# Mutating a nanobody against an IS200/IS605 family transposase

The target is a bacterial IS200/IS605 family transposase.

Target sequence: MSLKISSDYPAYNEFYHFIAATKYRKNMFLAEERRTELKKIISDICKRTDNLELYAITIAYNHVHILVQTSQDVSKVGKALFGASSRNMRQAYSELITEANKGLWGGTSVKAIKDENHLQNCLSYIQRHRPDNTKID

Starting nanobody, numbered sequentially rather than by an antibody scheme: QLQLVESGGGLVQAGGSLRLSCTASGSYYSIGWFRQGPGKEREFVASITRSKGNTYYVDSVKGRFTISRDNAKNTLYLQMNSLKSEDTAVYYCAALAYSGGLLQRHWGKGTRVTVSS

The predicted pose of the binder on its target:
Amino acid sequence: MSLKISSDYPAYNEFYHFIAATKYRKNMFLAEERRTELKKIISDICKRTDNLELYAITIAYNHVHILVQTSQDVSKVGKALFGASSRNMRQAYSELITEANKGLWGGTSVKAIKDENHLQNCLSYIQRHRPDNTKID
Amino acid sequence: QLQLVESGGGLVQAGGSLRLSCTASGSYYSIGWFRQGPGKEREFVASITRSKGNTYYVDSVKGRFTISRDNAKNTLYLQMNSLKSEDTAVYYCAALAYSGGLLQRHWGKGTRVTVSS
Repeated sequence: MSLKISSDYPAYNEFYHFIAATKYRKNMFLAEERRTELKKIISDICKRTDNLELYAITIAYNHVHILVQTSQDVSKVGKALFGASSRNMRQAYSELITEANKGLWGGTSVKAIKDENHLQNCLSYIQRHRPDNTKID
Repeated sequence: QLQLVESGGGLVQAGGSLRLSCTASGSYYSIGWFRQGPGKEREFVASITRSKGNTYYVDSVKGRFTISRDNAKNTLYLQMNSLKSEDTAVYYCAALAYSGGLLQRHWGKGTRVTVSS
């Protein structure tokens, strides 16, 4: 699945807001255990990837929001975040092999952060986001 | 509550240099400098991340300003060389740090830099 870039301006201080939705918007993260594991997997990817720093993450039942700071190409970052998380989640939970056998993610996108106000709004949004809010904003 | 205390501001001739300092009372994710010139909105100047030490600069200061830190003293520095009149501003230390379980921007009180012709 290719990453949709939904901004046409340069990123403020290399901040980016990544969003990924599950295939068919299925509630694959209803269980808290799955949300905790996905957070761990994404955090570990960011730690081992050069020039990629995780600032905020939230896992809803059917999508994720991730705020990062990176000097890397966003298409490469998207592949690292969403390719590896799909594989690792299916390895961690064998029942996902059937539920997500064509991959975990149905759509992925990124938006550059425009300015400091946008950064603060994005931080507030992600950090106050509840898992049962399945509307993607 | 995270406290940020700036020092090192003053009056300097164009072409001169100043070094600003900011001491933080606690931990942060990133820390840096913003400035507000007369009649202008506050703008980002430079930042450094705590973990990986990545640095970021606004284009107008690249090559002239250098951000650095002394982790033992929990102190941030901004070395400002080749100063121009447009660098005249109140400089604010600012950090992204947790407060009440949320990562938020925290601000110092500011230190004034005046660059004379």

All structures and outcomes are computed rather than measured, so each statement about binding is a prediction from a modelled interface.

## Round 1: Y to S at position 56, L to Q at position 96, L to H at position 103

Predicted affinity falls sharply, and the starting design remains the incumbent, the best design so far. In that design, binder Y56 at the edge of CDR2 rests against target E14 and Q69. In CDR3, L96 lies on target Y55 and the L103 backbone hydrogen-bonds to target Q127. The mutant cannot be placed reliably, perhaps because it gives up so much nonpolar surface, but no single mutation can be blamed.

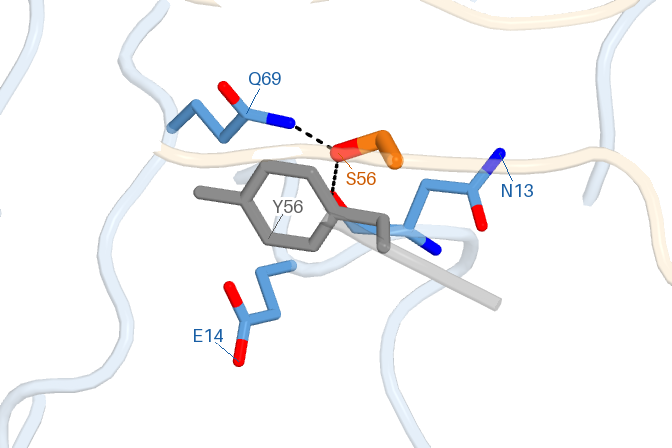
Y to S at position 56, with the old side chain gray, the new one orange, and target N13, E14 and Q69 blue. In every panel, a dashed line is a polar contact in that particular model; only those that persist from model to model count as bonds in the text.

## Round 2: K to T at position 52, Y to H at position 56, R to Q at position 105

The calculation strongly disfavors this combination. In the incumbent, binder K52 hydrogen-bonds to the target backbone at C46, T49 and L52, and binder R105 forms a salt bridge with target E116. Both positive charges disappear while the ring at position 56 shrinks. No dependable pose emerges, and the three effects cannot be separated.

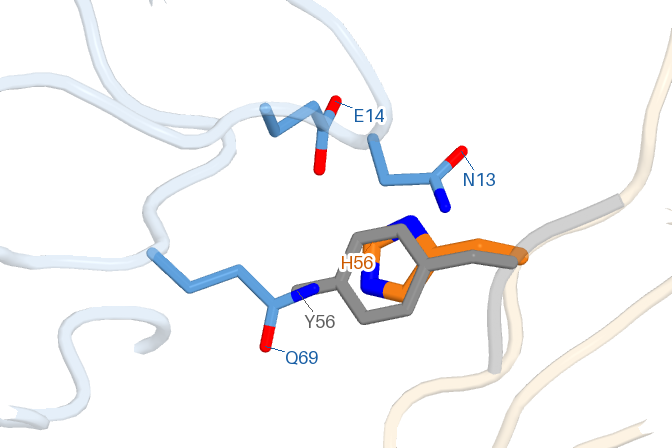
Y to H at position 56, overlaid on the incumbent's pose beside target N13, E14 and Q69.

## Round 3: N to S at position 54

The serine variant is expected to be a weaker binder. N54, in CDR2, hydrogen-bonds to E53 on a target strand, whereas S54 only grazes target N51. Serine is probably too short to reach the acidic side chain.

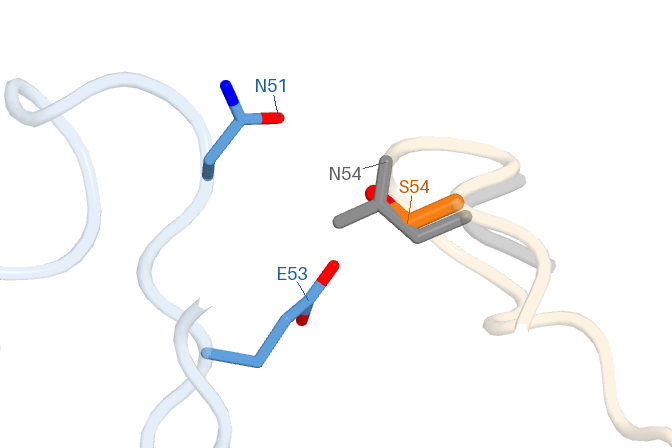
N to S at position 54, near target N51 and E53.

## Round 4: Y to D at position 29

Predicted affinity rises with aspartate, and this design becomes the incumbent. Y29, in CDR1, lies against target Y55, while D29 hardly reaches it. The reduced contact does not explain the gain, although it suggests that this position does not need an aromatic ring.

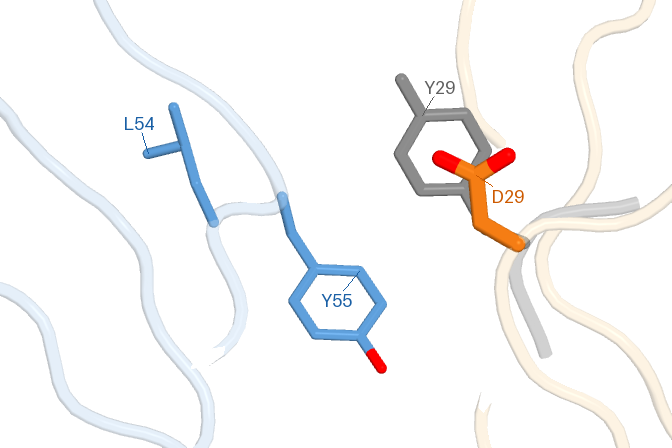
Y to D at position 29, beside target L54 and Y55.

## Round 5: L to V at position 102

With valine, the modelled interaction gets weaker. L102, in CDR3, sits against Q127 on a target helix, and V102 makes only marginal contact there. Valine is one carbon shorter, so insufficient reach is a likely cause.

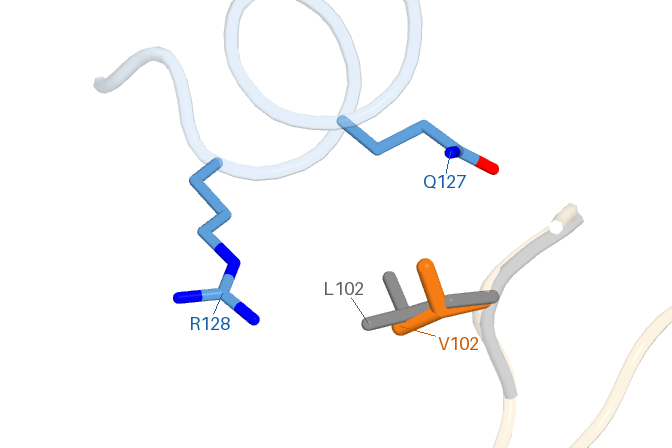
L to V at position 102, near target Q127 and R128.

## Round 6: L to I at position 103

This mutation is predicted to be very harmful. The incumbent's L103 presses its side chain on target Y55 and hydrogen-bonds through its backbone to target Q127. The mutant has no trustworthy pose. Isoleucine matches leucine in size but branches next to the backbone, which may disturb the loop shape that supports both contacts.

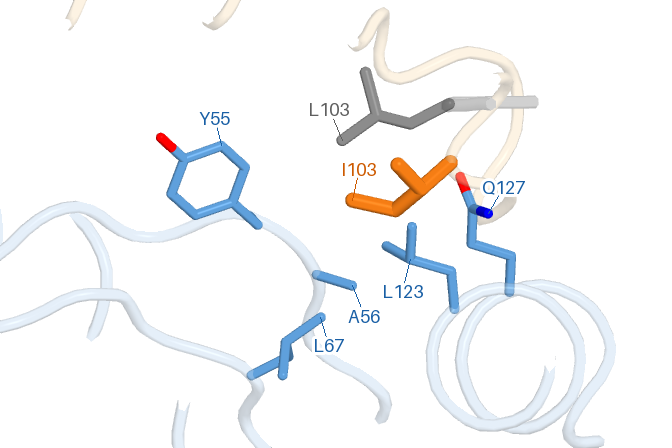
L to I at position 103, overlaid on the incumbent's pose near target Y55, L123 and Q127.

## Round 7: S to Y at position 30, S to M at position 51, L to H at position 103

The triple mutant is expected to be a far weaker binder. In the incumbent, S30 and L103 both lie against target Y55, and S51 brushes target E53. The mutant's placement is uncertain. Crowding from the two enlarged side chains and the loss of a nonpolar leucine are both possible causes.

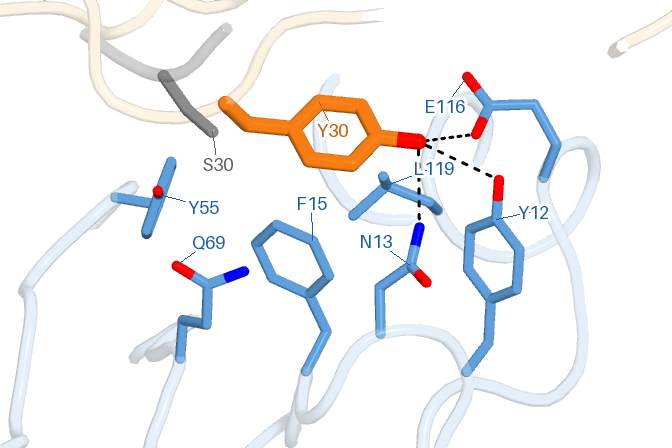
S to Y at position 30, with target residues including F15, Y55 and Q69.

## Round 8: D to K at position 29, L to I at position 102, Q to K at position 104

The calculation favors this set, and all three mutations pass into the incumbent. Where binder D29 made little contact, K29 forms a salt bridge with target E53, hydrogen-bonds to the backbone of target L54 and lies along target Y55. Binder S30 also gains a hydrogen bond to that tyrosine. In CDR3, I102 keeps the contact with target Q127, and K104, like Q104, only skims target Q120. The long, positive K29 is the most plausible contributor, although it is not tested alone.

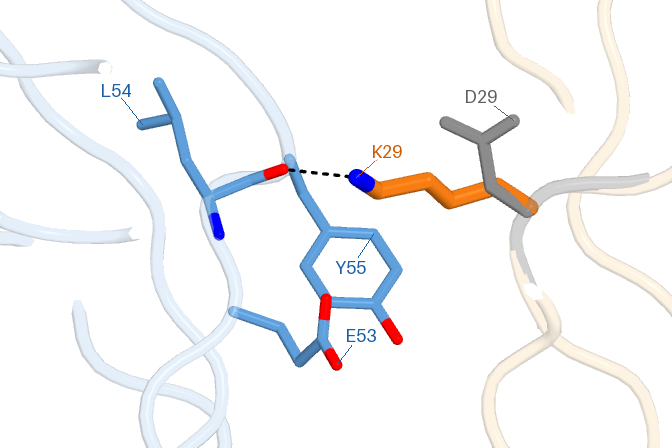
D to K at position 29, beside target E53, L54 and Y55.

## Round 9: N to R at position 54

The modelled interaction gets stronger, and arginine is carried forward. Binder position 54 trades a hydrogen bond with target E53 for a salt bridge with E14 on a target loop, a pairing that appears to suit arginine's length and charge. Nearby contacts shift too. Target E53 gains packing from binder K29 and a hydrogen bond from binder S51, but loses its bond to binder T49. Binder S30 gives up its hydrogen bond and close packing with target Y55.

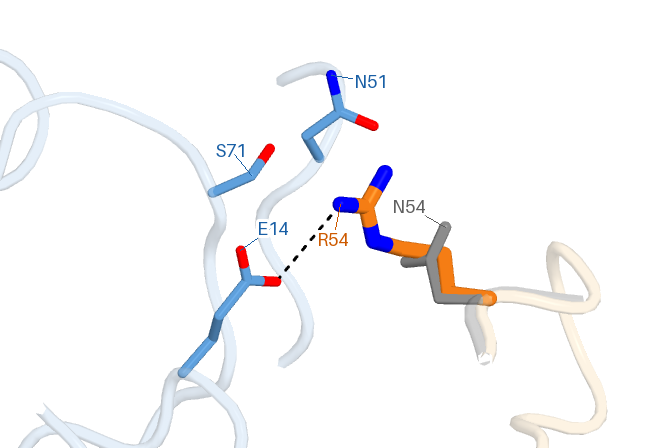
N to R at position 54, with the earlier binder overlaid on the new pose near target E14, N51 and S71.

## Round 10: K to R at position 29, R to N at position 54, I to L at position 102

Together these mutations lower predicted affinity. Binder R29 keeps most of lysine's contacts, apart from packing against target E53, and L102 still meets target Q127. Binder N54 returns to its hydrogen bond with target E53, abandoning the salt bridge to target E14. That reversal of round 9 is a likely cause, though the other mutations may contribute.

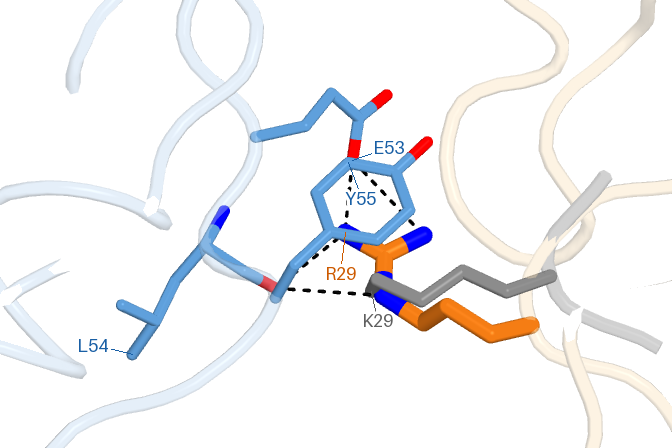
K to R at position 29, beside target E53, L54 and Y55.

## Round 11: R to H at position 105

Histidine is strongly disfavored by the calculation. Binder R105 forms a salt bridge with E116 on the target helix, whereas H105 touches and hydrogen-bonds to target Q120. Binder K29 also stops packing against target E53. Histidine is shorter and mostly uncharged, and its new contact apparently cannot replace the ion pair.

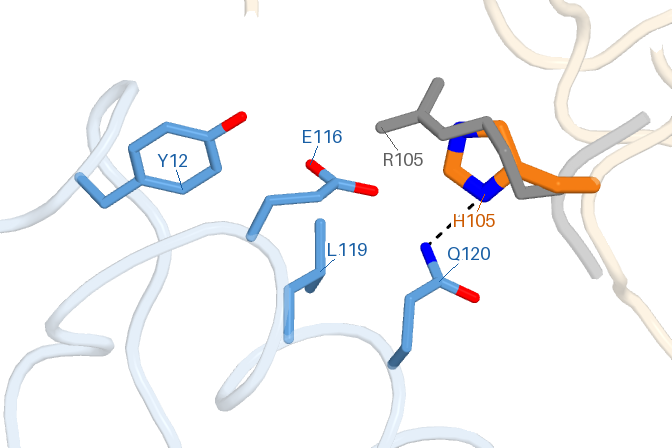
R to H at position 105, with target Y12, E116, L119 and Q120.

## Round 12: Y to L at position 56

Leucine is predicted to be harmless but no better, so the incumbent stands. Binder Y56 covers target N13, E14 and Q69 and hydrogen-bonds to the last two, while L56 retains only the packing on N13 and E14. Among other shifts, target E53 loses its salt bridge to binder K29 but gains a hydrogen bond from binder T49, and binder K52 bonds to the backbone of target C46. Such gains may offset the losses.

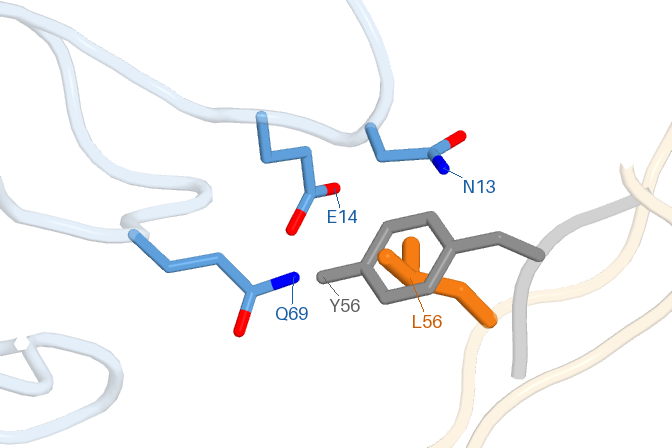
Y to L at position 56, beside target N13, E14 and Q69.

## Round 13: Y to W at position 56

Predicted affinity falls with tryptophan. Binder W56 still lies against target E14 and Q69 and hydrogen-bonds to E14, but lacks tyrosine's bond to Q69 and its contact with target N13. Despite some gains elsewhere, binder R54 loses its salt bridge, and framework residues F34 and F44 lose their packing on target E116 and Y12, respectively. The larger ring may be shifting how the nanobody sits.

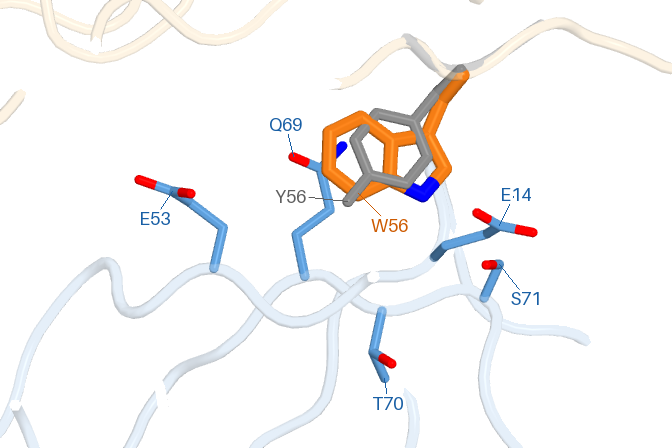
Y to W at position 56, with the earlier binder overlaid on the new pose near target E14, E53 and Q69.

## Round 14: L to F at position 103

The modelled interaction is essentially unchanged, and leucine stays. Binder F103 preserves the contact with target Y55 and the backbone bond to target Q127, and also reaches target L123. Its neighbor I102, however, no longer rests on Q127. A larger hydrophobic side chain seems to fit, with one contact gained for another lost.

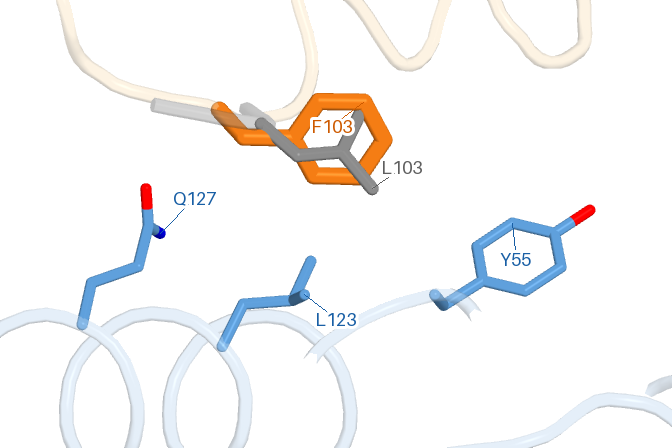
L to F at position 103, among target Y55, L123 and Q127.

## Round 15: K to Y at position 29, S to A at position 30, I to L at position 102

This variant is expected to bind much more weakly than the incumbent, and its pose is unreliable. Tyrosine cannot reproduce the salt bridge from binder K29 to target E53, which may be the main loss, since S30 only brushes target Y55 and leucine at position 102 contacts target Q127 in earlier designs. The round does not isolate any of the three.

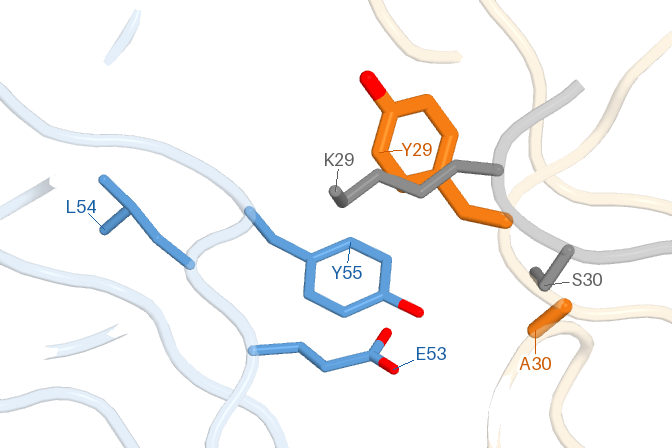
K to Y at position 29 and S to A at position 30, near target E53, L54 and Y55.

## Round 16: T to Q at position 49

Predicted affinity holds about level, so glutamine is not adopted. T49, in CDR2, lightly touches target Y55 and Q69, while the longer Q49 lies against target Q69 and hydrogen-bonds to it. The contacts do not explain why this brings no benefit, though a new polar bond can merely replace one made with water.

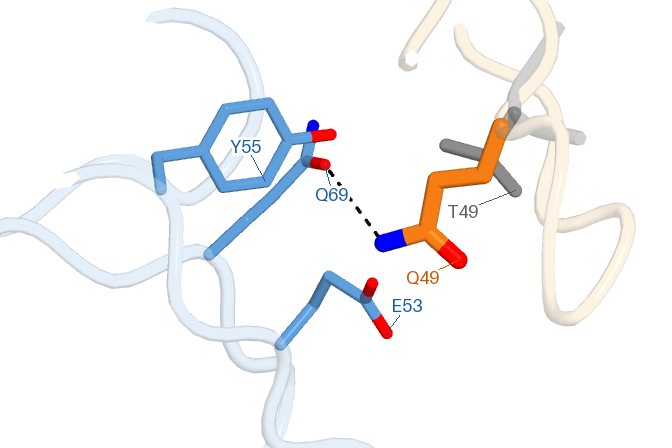
T to Q at position 49, with target E53, Y55 and Q69.

## Round 17: Y to E at position 56

Glutamate is predicted to be severely harmful. Binder E56 still touches target N13 and E14, but loses tyrosine's hydrogen bonds and puts a negative charge close to E14. Binder F34 and F44 also lose contacts, although S30, R105 and W107 gain some. Because the uncharged leucine loses the same hydrogen bonds without penalty, repulsion is the likelier explanation.

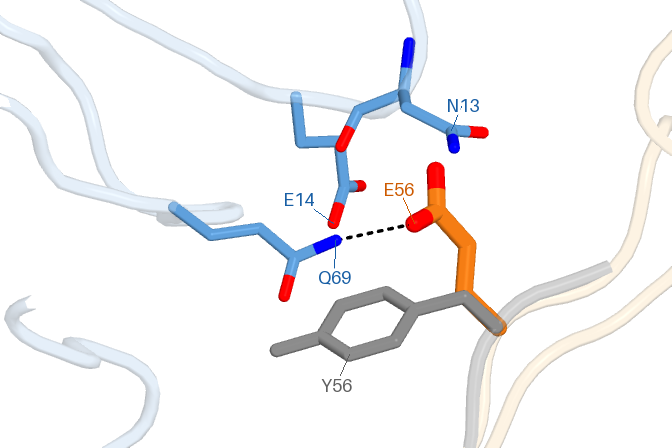
Y to E at position 56, with the earlier binder overlaid on the new pose beside target N13, E14 and Q69.

## Round 18: S to M at position 30, L to M at position 96, R to T at position 105

The modelled interaction gets far weaker. Both methionines add packing around target Y55, with M30 also reaching target F15 and Q69 and M96 reaching target L119. Binder T105, however, replaces the salt bridge to target E116 with a hydrogen bond to target Q120. The resemblance to round 11 points to the lost arginine, although the methionines may carry costs of their own.

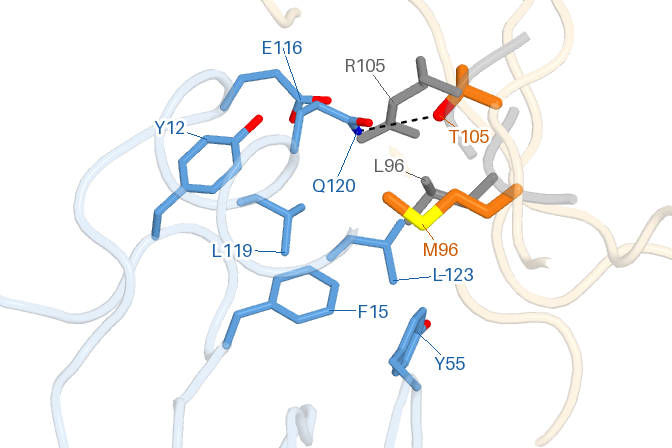
L to M at position 96 and R to T at position 105, with target residues including Y55, E116, L119 and Q120.

## The final design

The best design is the incumbent from round 9, which is expected to be a far stronger binder than the start. Its net mutations are Y to K at position 29, N to R at position 54, L to I at position 102 and Q to K at position 104, and its interface is modelled with confidence.

Final sequence: QLQLVESGGGLVQAGGSLRLSCTASGSYKSIGWFRQGPGKEREFVASITRSKGRTYYVDSVKGRFTISRDNAKNTLYLQMNSLKSEDTAVYYCAALAYSGGILKRHWGKGTRVTVSS

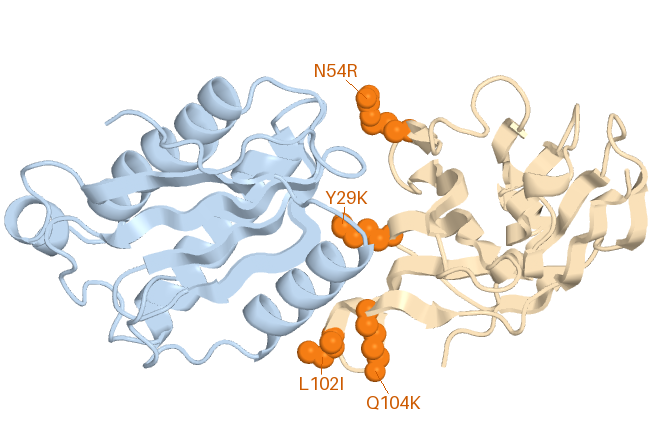
The final complex, with the target pale blue, the binder pale orange and side chains that differ from the start as orange spheres.

## What this target wants from a binder

The predictions favor long, positive side chains facing three target glutamates: binder K29 with E53, R54 with E14 and R105 with E116. Single mutations support both arginines, while the evidence for K29 comes from combinations.

They also favor nonpolar packing, with binder L96 and L103 on target Y55 and isoleucine or leucine at position 102 on target Q127. Position 103 accepts phenylalanine, and position 56 accepts tyrosine or leucine against target N13 and E14. Binder F34 and F44 add aromatic packing and S51 a hydrogen bond, though none is varied alone.

The calculation disfavors short side chains at binder positions 54 and 102, isoleucine at 103, tryptophan or a negative charge at 56, and loss of arginine at 105. Extra contacts alone, as with Q49, do not necessarily raise predicted affinity.